# Antibody Fv variants against an Elsinoaceae RNase III domain-containing protein

Target, an RNase III domain-containing protein from Elsinoaceae: MNNADQIRQHKVTAIRAMLGQDLDEGYVWEALQMPGSGVFAVHGRRLHKGHRPLAGVGDRVAALLVAGDAYHQNVDVGTTSRLISDRCSNNRLAQVCLAHGLDKHINVNPSHVGPLGQTTTSATVEALIGAAYHSGGLDMARRVMERLGLI

Starting Fv, with each chain numbered sequentially: VH: QVQLVQSGAEVKKPGSSVKVSCKASGGTISDYDISWVRQAPGQGLEWMGWIDPEDGDTNYAQKFQGRVIITADESSNTAYMELNSLKSEDTAVYYCAKLLPFYLRGSVGGLYGSLGIWGQGTMVTVSS VL: DIVLTQTPLSLPVSLGDQASISCRSSQSLVNQLGINFLHWYLQKPGQSPKLLIYKASNRASGVPDRFSGSGSGTDFTLKISRVEAEDLGVYFCSQSLNMFSSTFGAGTKLELK

Predicted complex (target, then binder):
């Protein structure tokens, strides 16, 4: 096993230890890819934009789960919108990324200078929620959000 | 076994445009990115840009931004490079090349790789 | 942009000589996974470039073991242990560190004395 595969396995294992051993390793690895990281493909899909398409899935999944809970608790539409904004904002998600040490496992674009910004850290959390959704549906996504304190 | 076959040589006047084709055979054009590289007579290799033929996403070298258009047509299994506003210094052999990703053993992902499969080249001569 | 500087630009040899070609990059070509995105190509007169070495040290399919690549980060070397007539031509290093650009060295012409 080459050094690159060992580093990949280490990062994926660390994320699965934090968020669930049943998370698919491929989707976890995809979720860790900053745009331009050098990882070309996962599951045969090209990653020219890194984790961003997966983050788009995770964003909608997170909003769905928050809205679904609000619906079952008879929360009004305005309050539901505020809950989604508060729990799923880029600022909140970036804080969650750092608080759980998820940022330490991001595969960074070699041209990136300085600390990771809010865009990358928030997208990583969203992409991990998307990875959970693709691994085991809404139930797994909910468990990941609970472990991250988002629900 | 993929081969890339390019269109024939062209002679162009300054100010005109050229469109070079690159057809894949023995495989599918959309399997990996296609890069375009040129070489002026007696000179080295100059990367121009690439395309992902599956979704049409492109990236161009800064020198060619605004003059080059790279496209792909999955139905004809062909990629194209169009260079506009031709000048005499655009006289060169133009190559298409297929990006070969590297896969980690036991991994689910690929890594950006080298240009492993090259077309035969298309000579474009720009003369007044 | 990443600049690759090859030395020498011309390398006269006799058949059977050992040859060594250097490629120096203006920036590190190693990523977080420890992979060096430096490749070597050989172009014979009238032919397309052919991939020789990828990721600094891996021989492409069909490349004889007299070719070896080494180096990491910014300094890379291609060696030919015993030059044969079919090895003559121009050698280019190239980098593919990220998806936004690629560059080539100026080339090293391996030629008979």
């Amino acid at each position: 096993m080459n050094n690159a595969d060992q580093i990949r396995q280490h990062k994926v294992t660390a994320i699965r230890a934090m968020l669930g051993q049943d998370l698919d390793e491929g989707y976890v690895w995809e979720a860790l890819q900053m745009p331009g990281s050098g990882v070309f493909a996962v599951h045969g899909r090209r990653l020219h934009k890194g984790h961003r398409p997966l983050a788009g899935v995770g964003d909608r999944v997170a909003a769905l789960l928050v809205a679904g809970d609000a619906y079952h608790q008879n929360v009004d539409v305005g309050t539901t919108s505020r809950l989604i904004s508060d729990r799923c904002s880029n600022n909140r998600l970036a804080q969650v990324c750092l608080a759980h040490g998820l940022d330490k496992h991001i595969n960074v674009n070699p041209s990136h200078v300085g600390p990771l910004g809010q865009t990358t850290t928030s997208a990583t959390v969203e992409a991990l929620i998307g990875a959970a959704y693709h691994s085991g549906g809404l139930d797994m996504a909910r468990r990941v959000m609970e472990r991250l304190g988002l629900i | 076994q993929v081969q890339l076959v390019q269109s024939g040589a062209e002679v162009k006047k300054p100010g005109s445009s050229v469109k070079v084709s690159c057809k894949a055979s023995g495989g599918t054009i959309s399997d990996y990115d296609i890069s375009w590289v040129r070489q002026a007579p007696g000179q080295g290799l100059e990367w121009m840009g690439w395309i992902d033929p599956e979704d049409g996403d492109t990236n161009y070298a800064q020198k060619f931004q605004g003059r080059v258009i790279i496209t792909a047509d999955e139905s004809s299994n062909t990629a194209y490079m169009e260079l506009n506003s031709l000048k005499s210094e655009d006289t060169a052999v133009y190559y298409c090349a297929k990006l070969l990703p590297f896969y980690l053993r036991g991994s689910v992902g690929g890594l950006y790789g080298s240009l492993g499969i090259w077309g035969q080249g298309t000579m474009v001569t720009v003369s007044s | 942009d990443i600049v690759l500087t090859q030395t020498p630009l011309s390398l006269p040899v006799s058949l059977g000589d050992q040859a060594s070609i250097s490629c120096r990059s203006s920036q590190s070509l190693v990523n977080q996974l420890g992979i060096n995105f430096l490749h070597w190509y050989l172009q014979k007169p009238g032919q397309s470039p052919k991939l020789l070495i990828y990721k600094a040290s891996n021989r492409a399919s069909g490349v004889p073991d007299r070719f070896s690549g080494s180096g990491s980060g910014t300094d890379f070397t291609l060696k030919i242990s015993r030059v044969e007539a079919e090895d003559l031509g121009v050698y280019f290093c190239s980098q593919s560190l990220n998806m936004f650009s690629s560059t080539f060295g100026a080339g090293t012409k391996l030629e008979l004395k």

All structures and binding effects described here were computed, and none has been tested by experiment.

## Heavy-chain P101F and light-chain N31I

The first variant combined heavy-chain P101F in CDR-H3 with light-chain N31I in CDR-L1. The starting design, which served as the reference, had no reliable pose from which to read contacts. The predicted effect was unfavorable for binding. The variant also lacked a reliable pose, so contacts could not explain the decline.

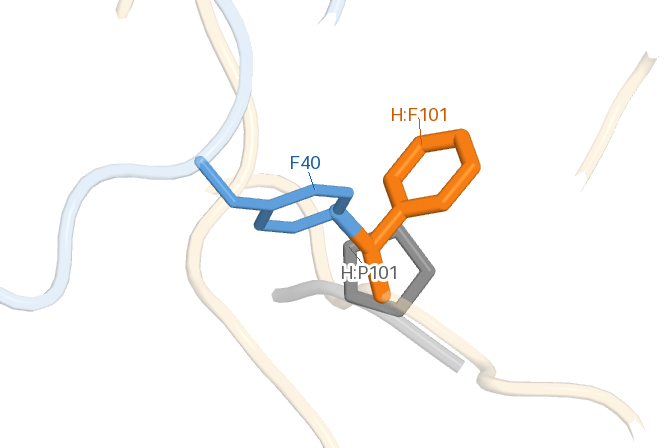
Heavy-chain P101F near target F40, with the old side chain in gray, the new one in orange and target residues in blue. Here and below, any dashes link polar atoms that lie close in one sampled model; the discussion ignores those that don't recur across predictions.

## Light-chain F100Y

Light-chain F100Y added a hydroxyl to a CDR-L3 ring whose contacts were still undefined. The computed verdict was favorable, and this variant became the reference. Y100 lay against target P35 and G36 and hydrogen-bonded to the backbone of target G36 and H48. The hydroxyl probably anchored the ring to these loops in a way phenylalanine could not.

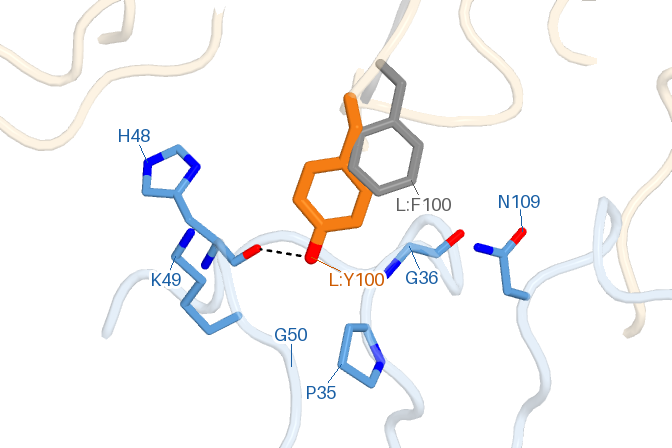
Light-chain F100Y with target P35, G36 and H48.

## Heavy-chain G110S and light-chain L33F

Heavy-chain G110, in CDR-H3, formed backbone-to-backbone hydrogen bonds with target F40 and A41, while light-chain L33, in CDR-L1, touched target A4, I7 and W29. Predicted binding after G110S and L33F was much stronger, and both were carried forward.

S110 kept the backbone pairing. F33 kept the leucine's contacts, reached target V39 and made a backbone hydrogen bond to target N3. Neighboring light-chain Q32 traded its contacts with target K11 and the packing on V108 for hydrogen bonds to target S37 and N107. The larger ring may have filled the hydrophobic patch better, although the serine could also have contributed.

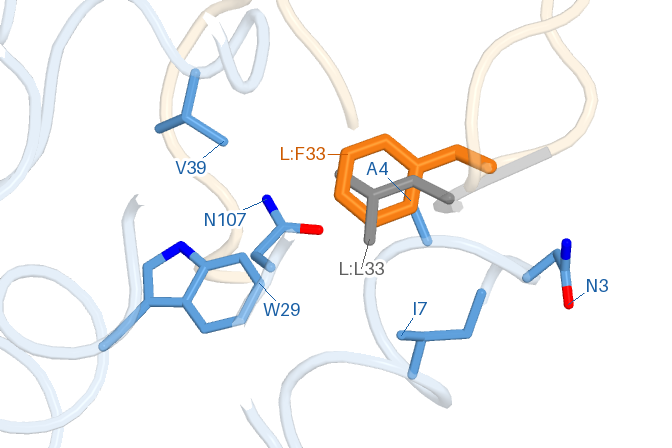
Light-chain L33F with target A4, I7, W29 and V39.

## Heavy-chain S107E and Y112F

In CDR-H3, S107 rested on target R8 and hydrogen-bonded through its backbone to target D5. Y112 paired with the backbone of target G38 and touched target F40. The S107E/Y112F variant was predicted to bind far less strongly than the reference, and no dependable pose emerged. A glutamate might have been crowded or repelled near target D5, but the substitutions were not tested separately.

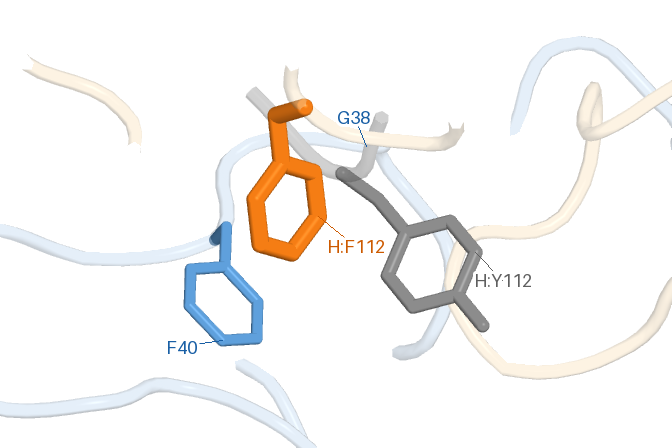
Heavy-chain Y112F overlaid on the reference pose, with target G38 and F40.

## Heavy-chain S110D and light-chain F33L

Heavy-chain S110 paired with the backbone of target F40 and A41, and light-chain F33 covered target A4, I7, W29 and V39. With S110D and F33L, the binder was expected to grip the target much worse. It could not be placed with confidence. Leucine had supported a pose before, so a charge beside the backbone pairing may have added to the cost of losing the ring.

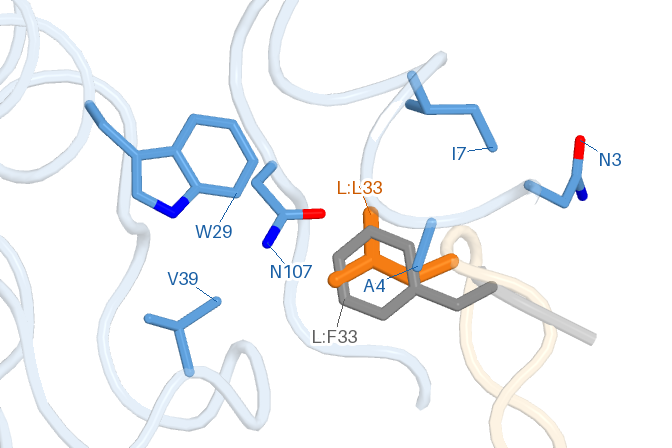
Light-chain F33L with target A4, I7, W29 and V39.

## Heavy-chain D33S and light-chain Y100S

Heavy-chain D33, in CDR-H1, touched target F40 and H48 and hydrogen-bonded to the latter. Light-chain Y100 held target P35, G36 and H48. The modeled effect of D33S with Y100S was strongly unfavorable for binding. The Fv adopted a different pose, in which neither serine made a lasting contact. Shortening both side chains probably removed too much support around target H48.

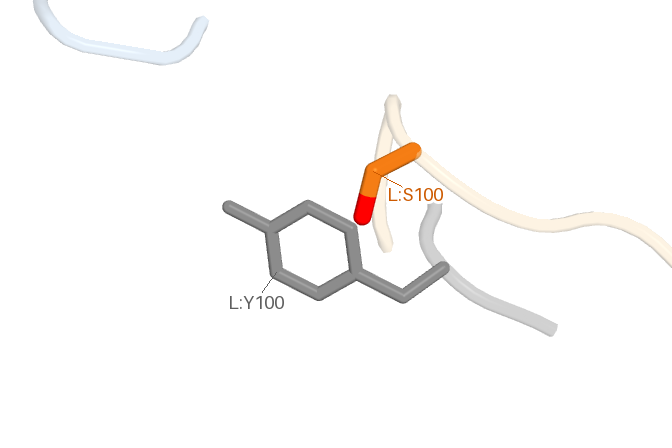
Light-chain Y100S, with the earlier binder overlaid on the variant's pose and no target residue near enough to draw.

## Heavy-chain L111R and light-chain N31D

Heavy-chain L111, in CDR-H3, sat against target V39, and light-chain N31 against target P110. For L111R with N31D, the computed verdict was strongly unfavorable. The model gave no trustworthy pose. Both substitutions put a charge beside a nonpolar residue, where shedding water would likely have been costly, and either could have been responsible.

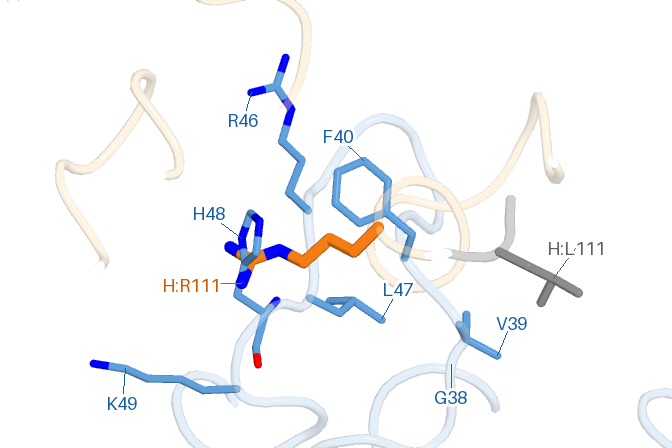
Heavy-chain L111R overlaid on the reference pose, with target G38, V39, F40 and H48.

## Heavy-chain W50S and L111F

W50, in CDR-H2, lay against target H48, and L111 touched target V39. Predicted binding after W50S and L111F was much weaker, with no well-defined pose. Serine removed a broad aromatic surface from target H48, while phenylalanine may have been too bulky for the leucine's space. Their contributions could not be separated.

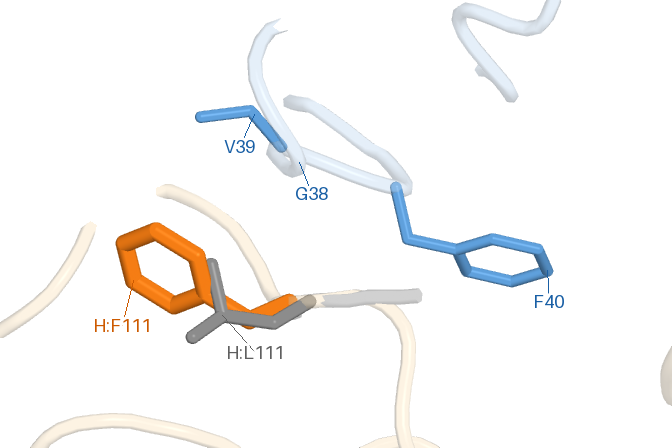
Heavy-chain L111F with target G38, V39 and F40.

## Heavy-chain G106R and Y112W

In CDR-H3, G106 only grazed target D5, while Y112 contacted target G38 and F40. The G106R/Y112W variant was predicted to bind far less strongly than the reference.

R106 found no stable partner, and W112 kept the tyrosine's contacts. Heavy-chain R105 and S107 lost their backbone hydrogen bonds to target N2 and D5, respectively, and heavy-chain D33 came away from target F40. Replacing the flexible glycine may have reshaped the loop, or the larger ring may have displaced its neighbors.

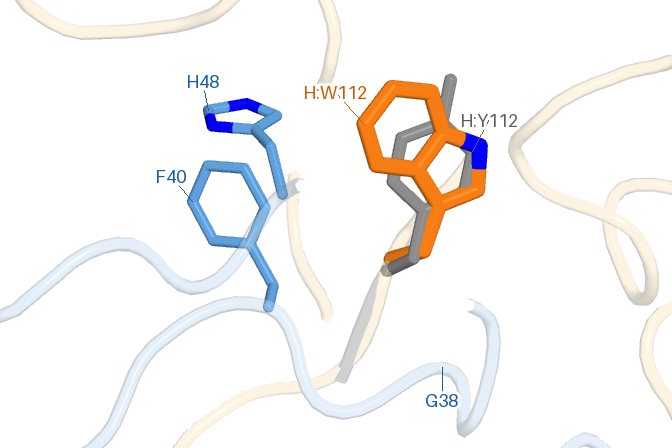
Heavy-chain Y112W with target G38, F40 and H48.

## Heavy-chain V108K and light-chain Q32F

Heavy-chain V108, in CDR-H3, nestled against target A4, D5 and R8, with a backbone hydrogen bond to target W29. Light-chain Q32 hydrogen-bonded to target N107 and the backbone of target S37 and V108. With V108K and Q32F, the binder was expected to grip much worse. Its pose was unresolved. Lysine brought length and charge close to target R8, and phenylalanine lacked the glutamine's hydrogen-bonding amide, so both were plausible causes.

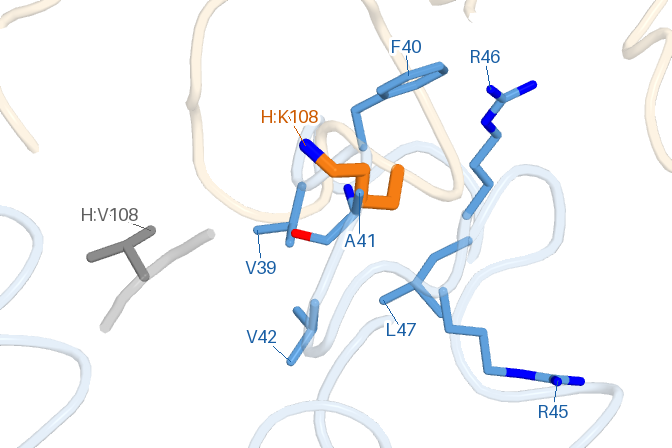
Heavy-chain V108K overlaid on the reference pose, with target V39, F40, A41 and V42.

## Heavy-chain D52F and Y112L

D52, in CDR-H2, formed a salt bridge with target R46 and touched target H48. Y112 contacted target G38 and F40. The predicted effect of D52F with Y112L was strongly unfavorable for binding, and the pose became uncertain. Removing an acid from beside the arginine was a likely cause, though the loss of the ring at 112 may also have mattered.

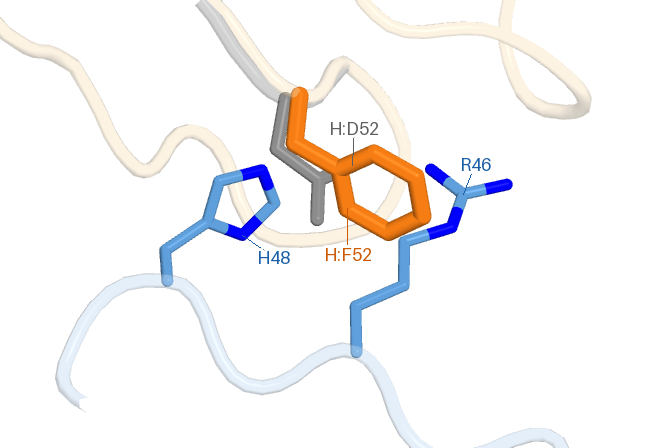
Heavy-chain D52F overlaid on the reference pose, with target R46 and H48.

## Heavy-chain S110V and Y112F

S110 paired with the backbone of target F40 and A41. Y112 paired with that of target G38 and also touched target F40. For S110V with Y112F, the computed verdict was favorable, and the variant became the reference.

V110 kept the backbone bonds and added packing on target F40 and A41. F112 kept its bond to target G38 but no longer packed on F40. Heavy-chain D33 also left that ring, and heavy-chain S30 and R105 lost backbone bonds to target R46 and N2, respectively. Valine suits an extended backbone and offers nonpolar surface, which may have outweighed these losses. The tolerance of F112 here also suggested that S107E had driven the earlier S107E/Y112F decline.

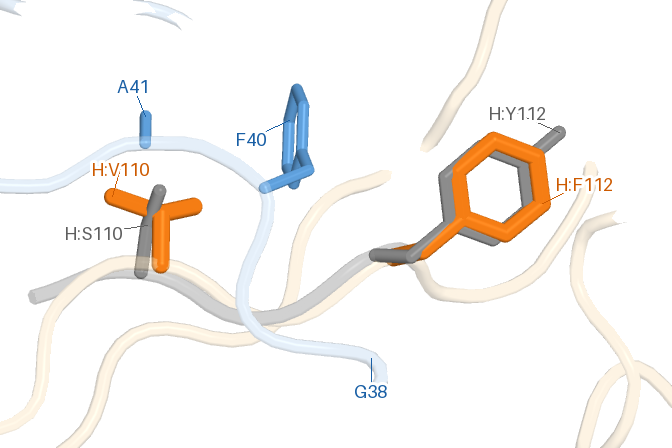
Heavy-chain S110V and Y112F with target G38, F40 and A41.

## Heavy-chain R105E and light-chain F33L

Heavy-chain R105, in CDR-H3, made only glancing contact with target D5. Light-chain F33 covered target A4, I7, W29 and V39. Predicted binding after R105E and F33L was much weaker.

E105 pressed against target D5, bringing like charges together, and L33 retained only target I7. Light-chain Q32 lost its hydrogen bonds to target S37 and N107, and heavy-chain S107 left target R8, although heavy-chain S30 regained its bond to target R46. Repulsion and a poorly filled hydrophobic patch probably both contributed.

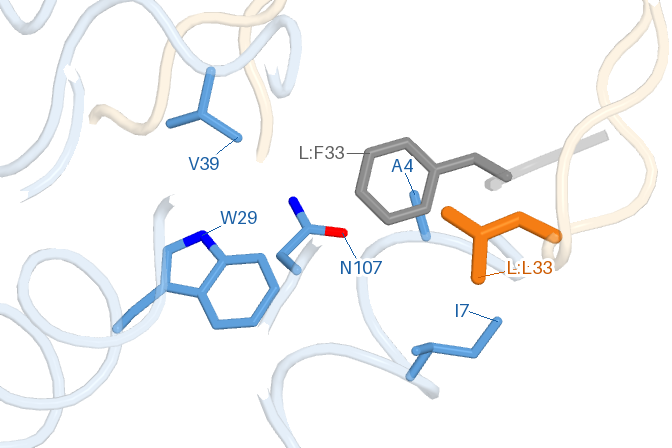
Light-chain F33L with target A4, I7, W29 and V39.

## Heavy-chain D31Q

D31, in CDR-H1, hydrogen-bonded through its backbone to target R46. The D31Q variant was predicted to bind about as strongly as the reference, which was kept. Q31 had no persistent target contact, suggesting that neither that bond nor the aspartate's charge contributed much.

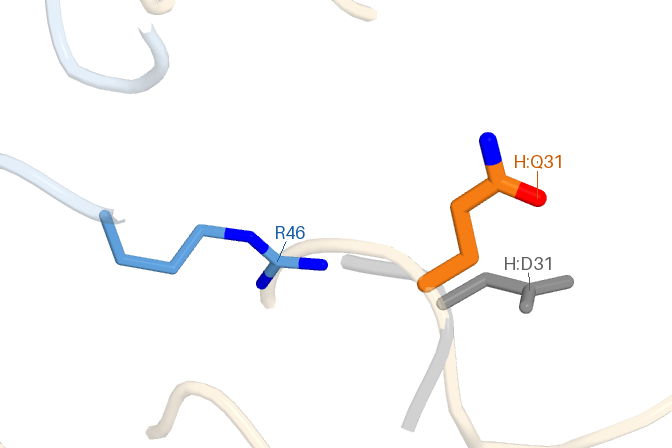
Heavy-chain D31Q with target R46.

## Heavy-chain Y32F and L111I

Y32, in CDR-H1, leaned on target F40, and L111 on target V39. With Y32F and L111I, the binder was expected to grip the target much worse. F32 still touched target F40, and I111 touched both target G38 and V39, so the contacts did not explain the drop.

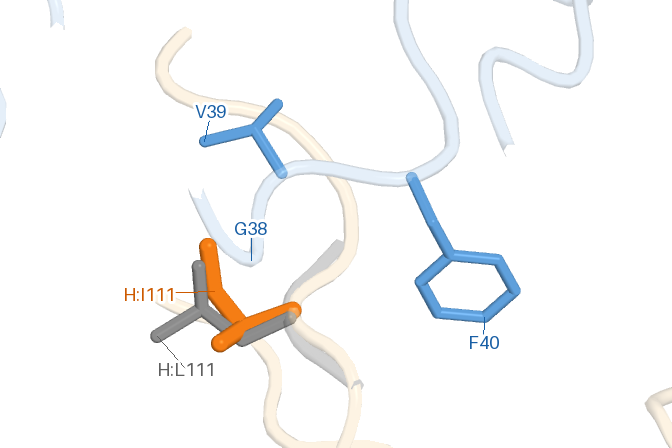
Heavy-chain L111I with target G38, V39 and F40.

## Heavy-chain T58V

T58, in CDR-H2, only brushed target K49. The modeled effect of T58V was roughly neutral for binding, and the reference was unchanged. V58 stayed just as peripheral, and heavy-chain D31 lost its backbone bond to target R46. A similarly sized side chain at the rim probably had little to gain or lose.

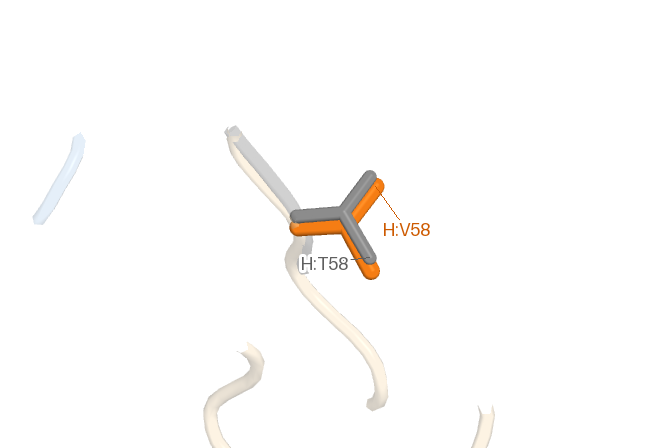
Heavy-chain T58V, with no target residue near enough to draw.

## Heavy-chain D33E

D33 lay against target H48 and hydrogen-bonded to it. For D33E, the computed verdict was unfavorable, and the substitution was not kept. E33 packed on target F40 instead, and light-chain M99 also lost contact with target H48, while heavy-chain S30 regained its bond to target R46. Since the charge was unchanged, the extra methylene probably carried the carboxylate out of position for the histidine.

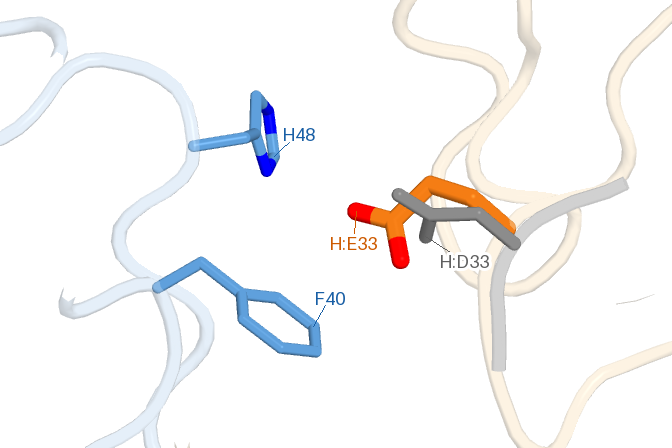
Heavy-chain D33E with target F40 and H48.

## The resulting design

The best design was the variant that introduced heavy-chain S110V and Y112F. Relative to the start, it carried heavy-chain G110V and Y112F and light-chain L33F and F100Y. It had a confidently modeled interface and was predicted to bind far better.

Its sequence: VH: QVQLVQSGAEVKKPGSSVKVSCKASGGTISDYDISWVRQAPGQGLEWMGWIDPEDGDTNYAQKFQGRVIITADESSNTAYMELNSLKSEDTAVYYCAKLLPFYLRGSVGVLFGSLGIWGQGTMVTVSS VL: DIVLTQTPLSLPVSLGDQASISCRSSQSLVNQFGINFLHWYLQKPGQSPKLLIYKASNRASGVPDRFSGSGSGTDFTLKISRVEAEDLGVYFCSQSLNMYSSTFGAGTKLELK

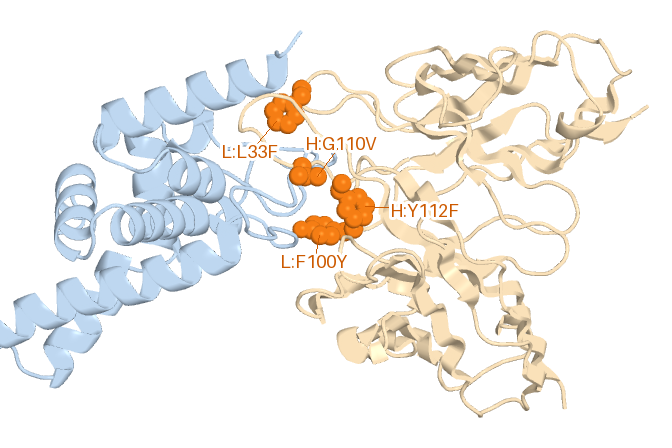
The whole final complex, with the target in pale blue, the binder in pale orange and side chains that differ from the start as orange spheres.

## What the predictions favored at this target

The predictions favored a CDR-H3 that paired its backbone with the target's G38–A41 loop, with valine at heavy-chain 110, leucine at 111 and an aromatic residue at 112. Heavy-chain Y32, L99 and P101 added packing around target F40, while compact heavy-chain S107 and V108 fitted against the helix bearing target A4, D5 and R8.

On the light chain, they favored phenylalanine at 33 over the hydrophobic patch of target A4, I7, W29 and V39, and a hydrogen-bonding glutamine at 32. Tyrosine at 100, bonded to the backbone of target G36 and H48, was the only gain traced to a single substitution.

Target H48 was best served by a short aspartate at heavy-chain 33, alongside heavy-chain W50 and light-chain M99. Acidic CDR-H2 residues complemented the basic loop, with heavy-chain D52 and E54 meeting target R46 and heavy-chain D57 meeting target K49. Heavy-chain 31 and 58 tolerated the substitutions tried.

The predictions argued against lengthening heavy-chain D33. They also disfavored acids near target D5, new charges at nonpolar contacts, shrinking the aromatic anchors and replacing heavy-chain L111, although these lessons came from paired substitutions and are less certain for any single position.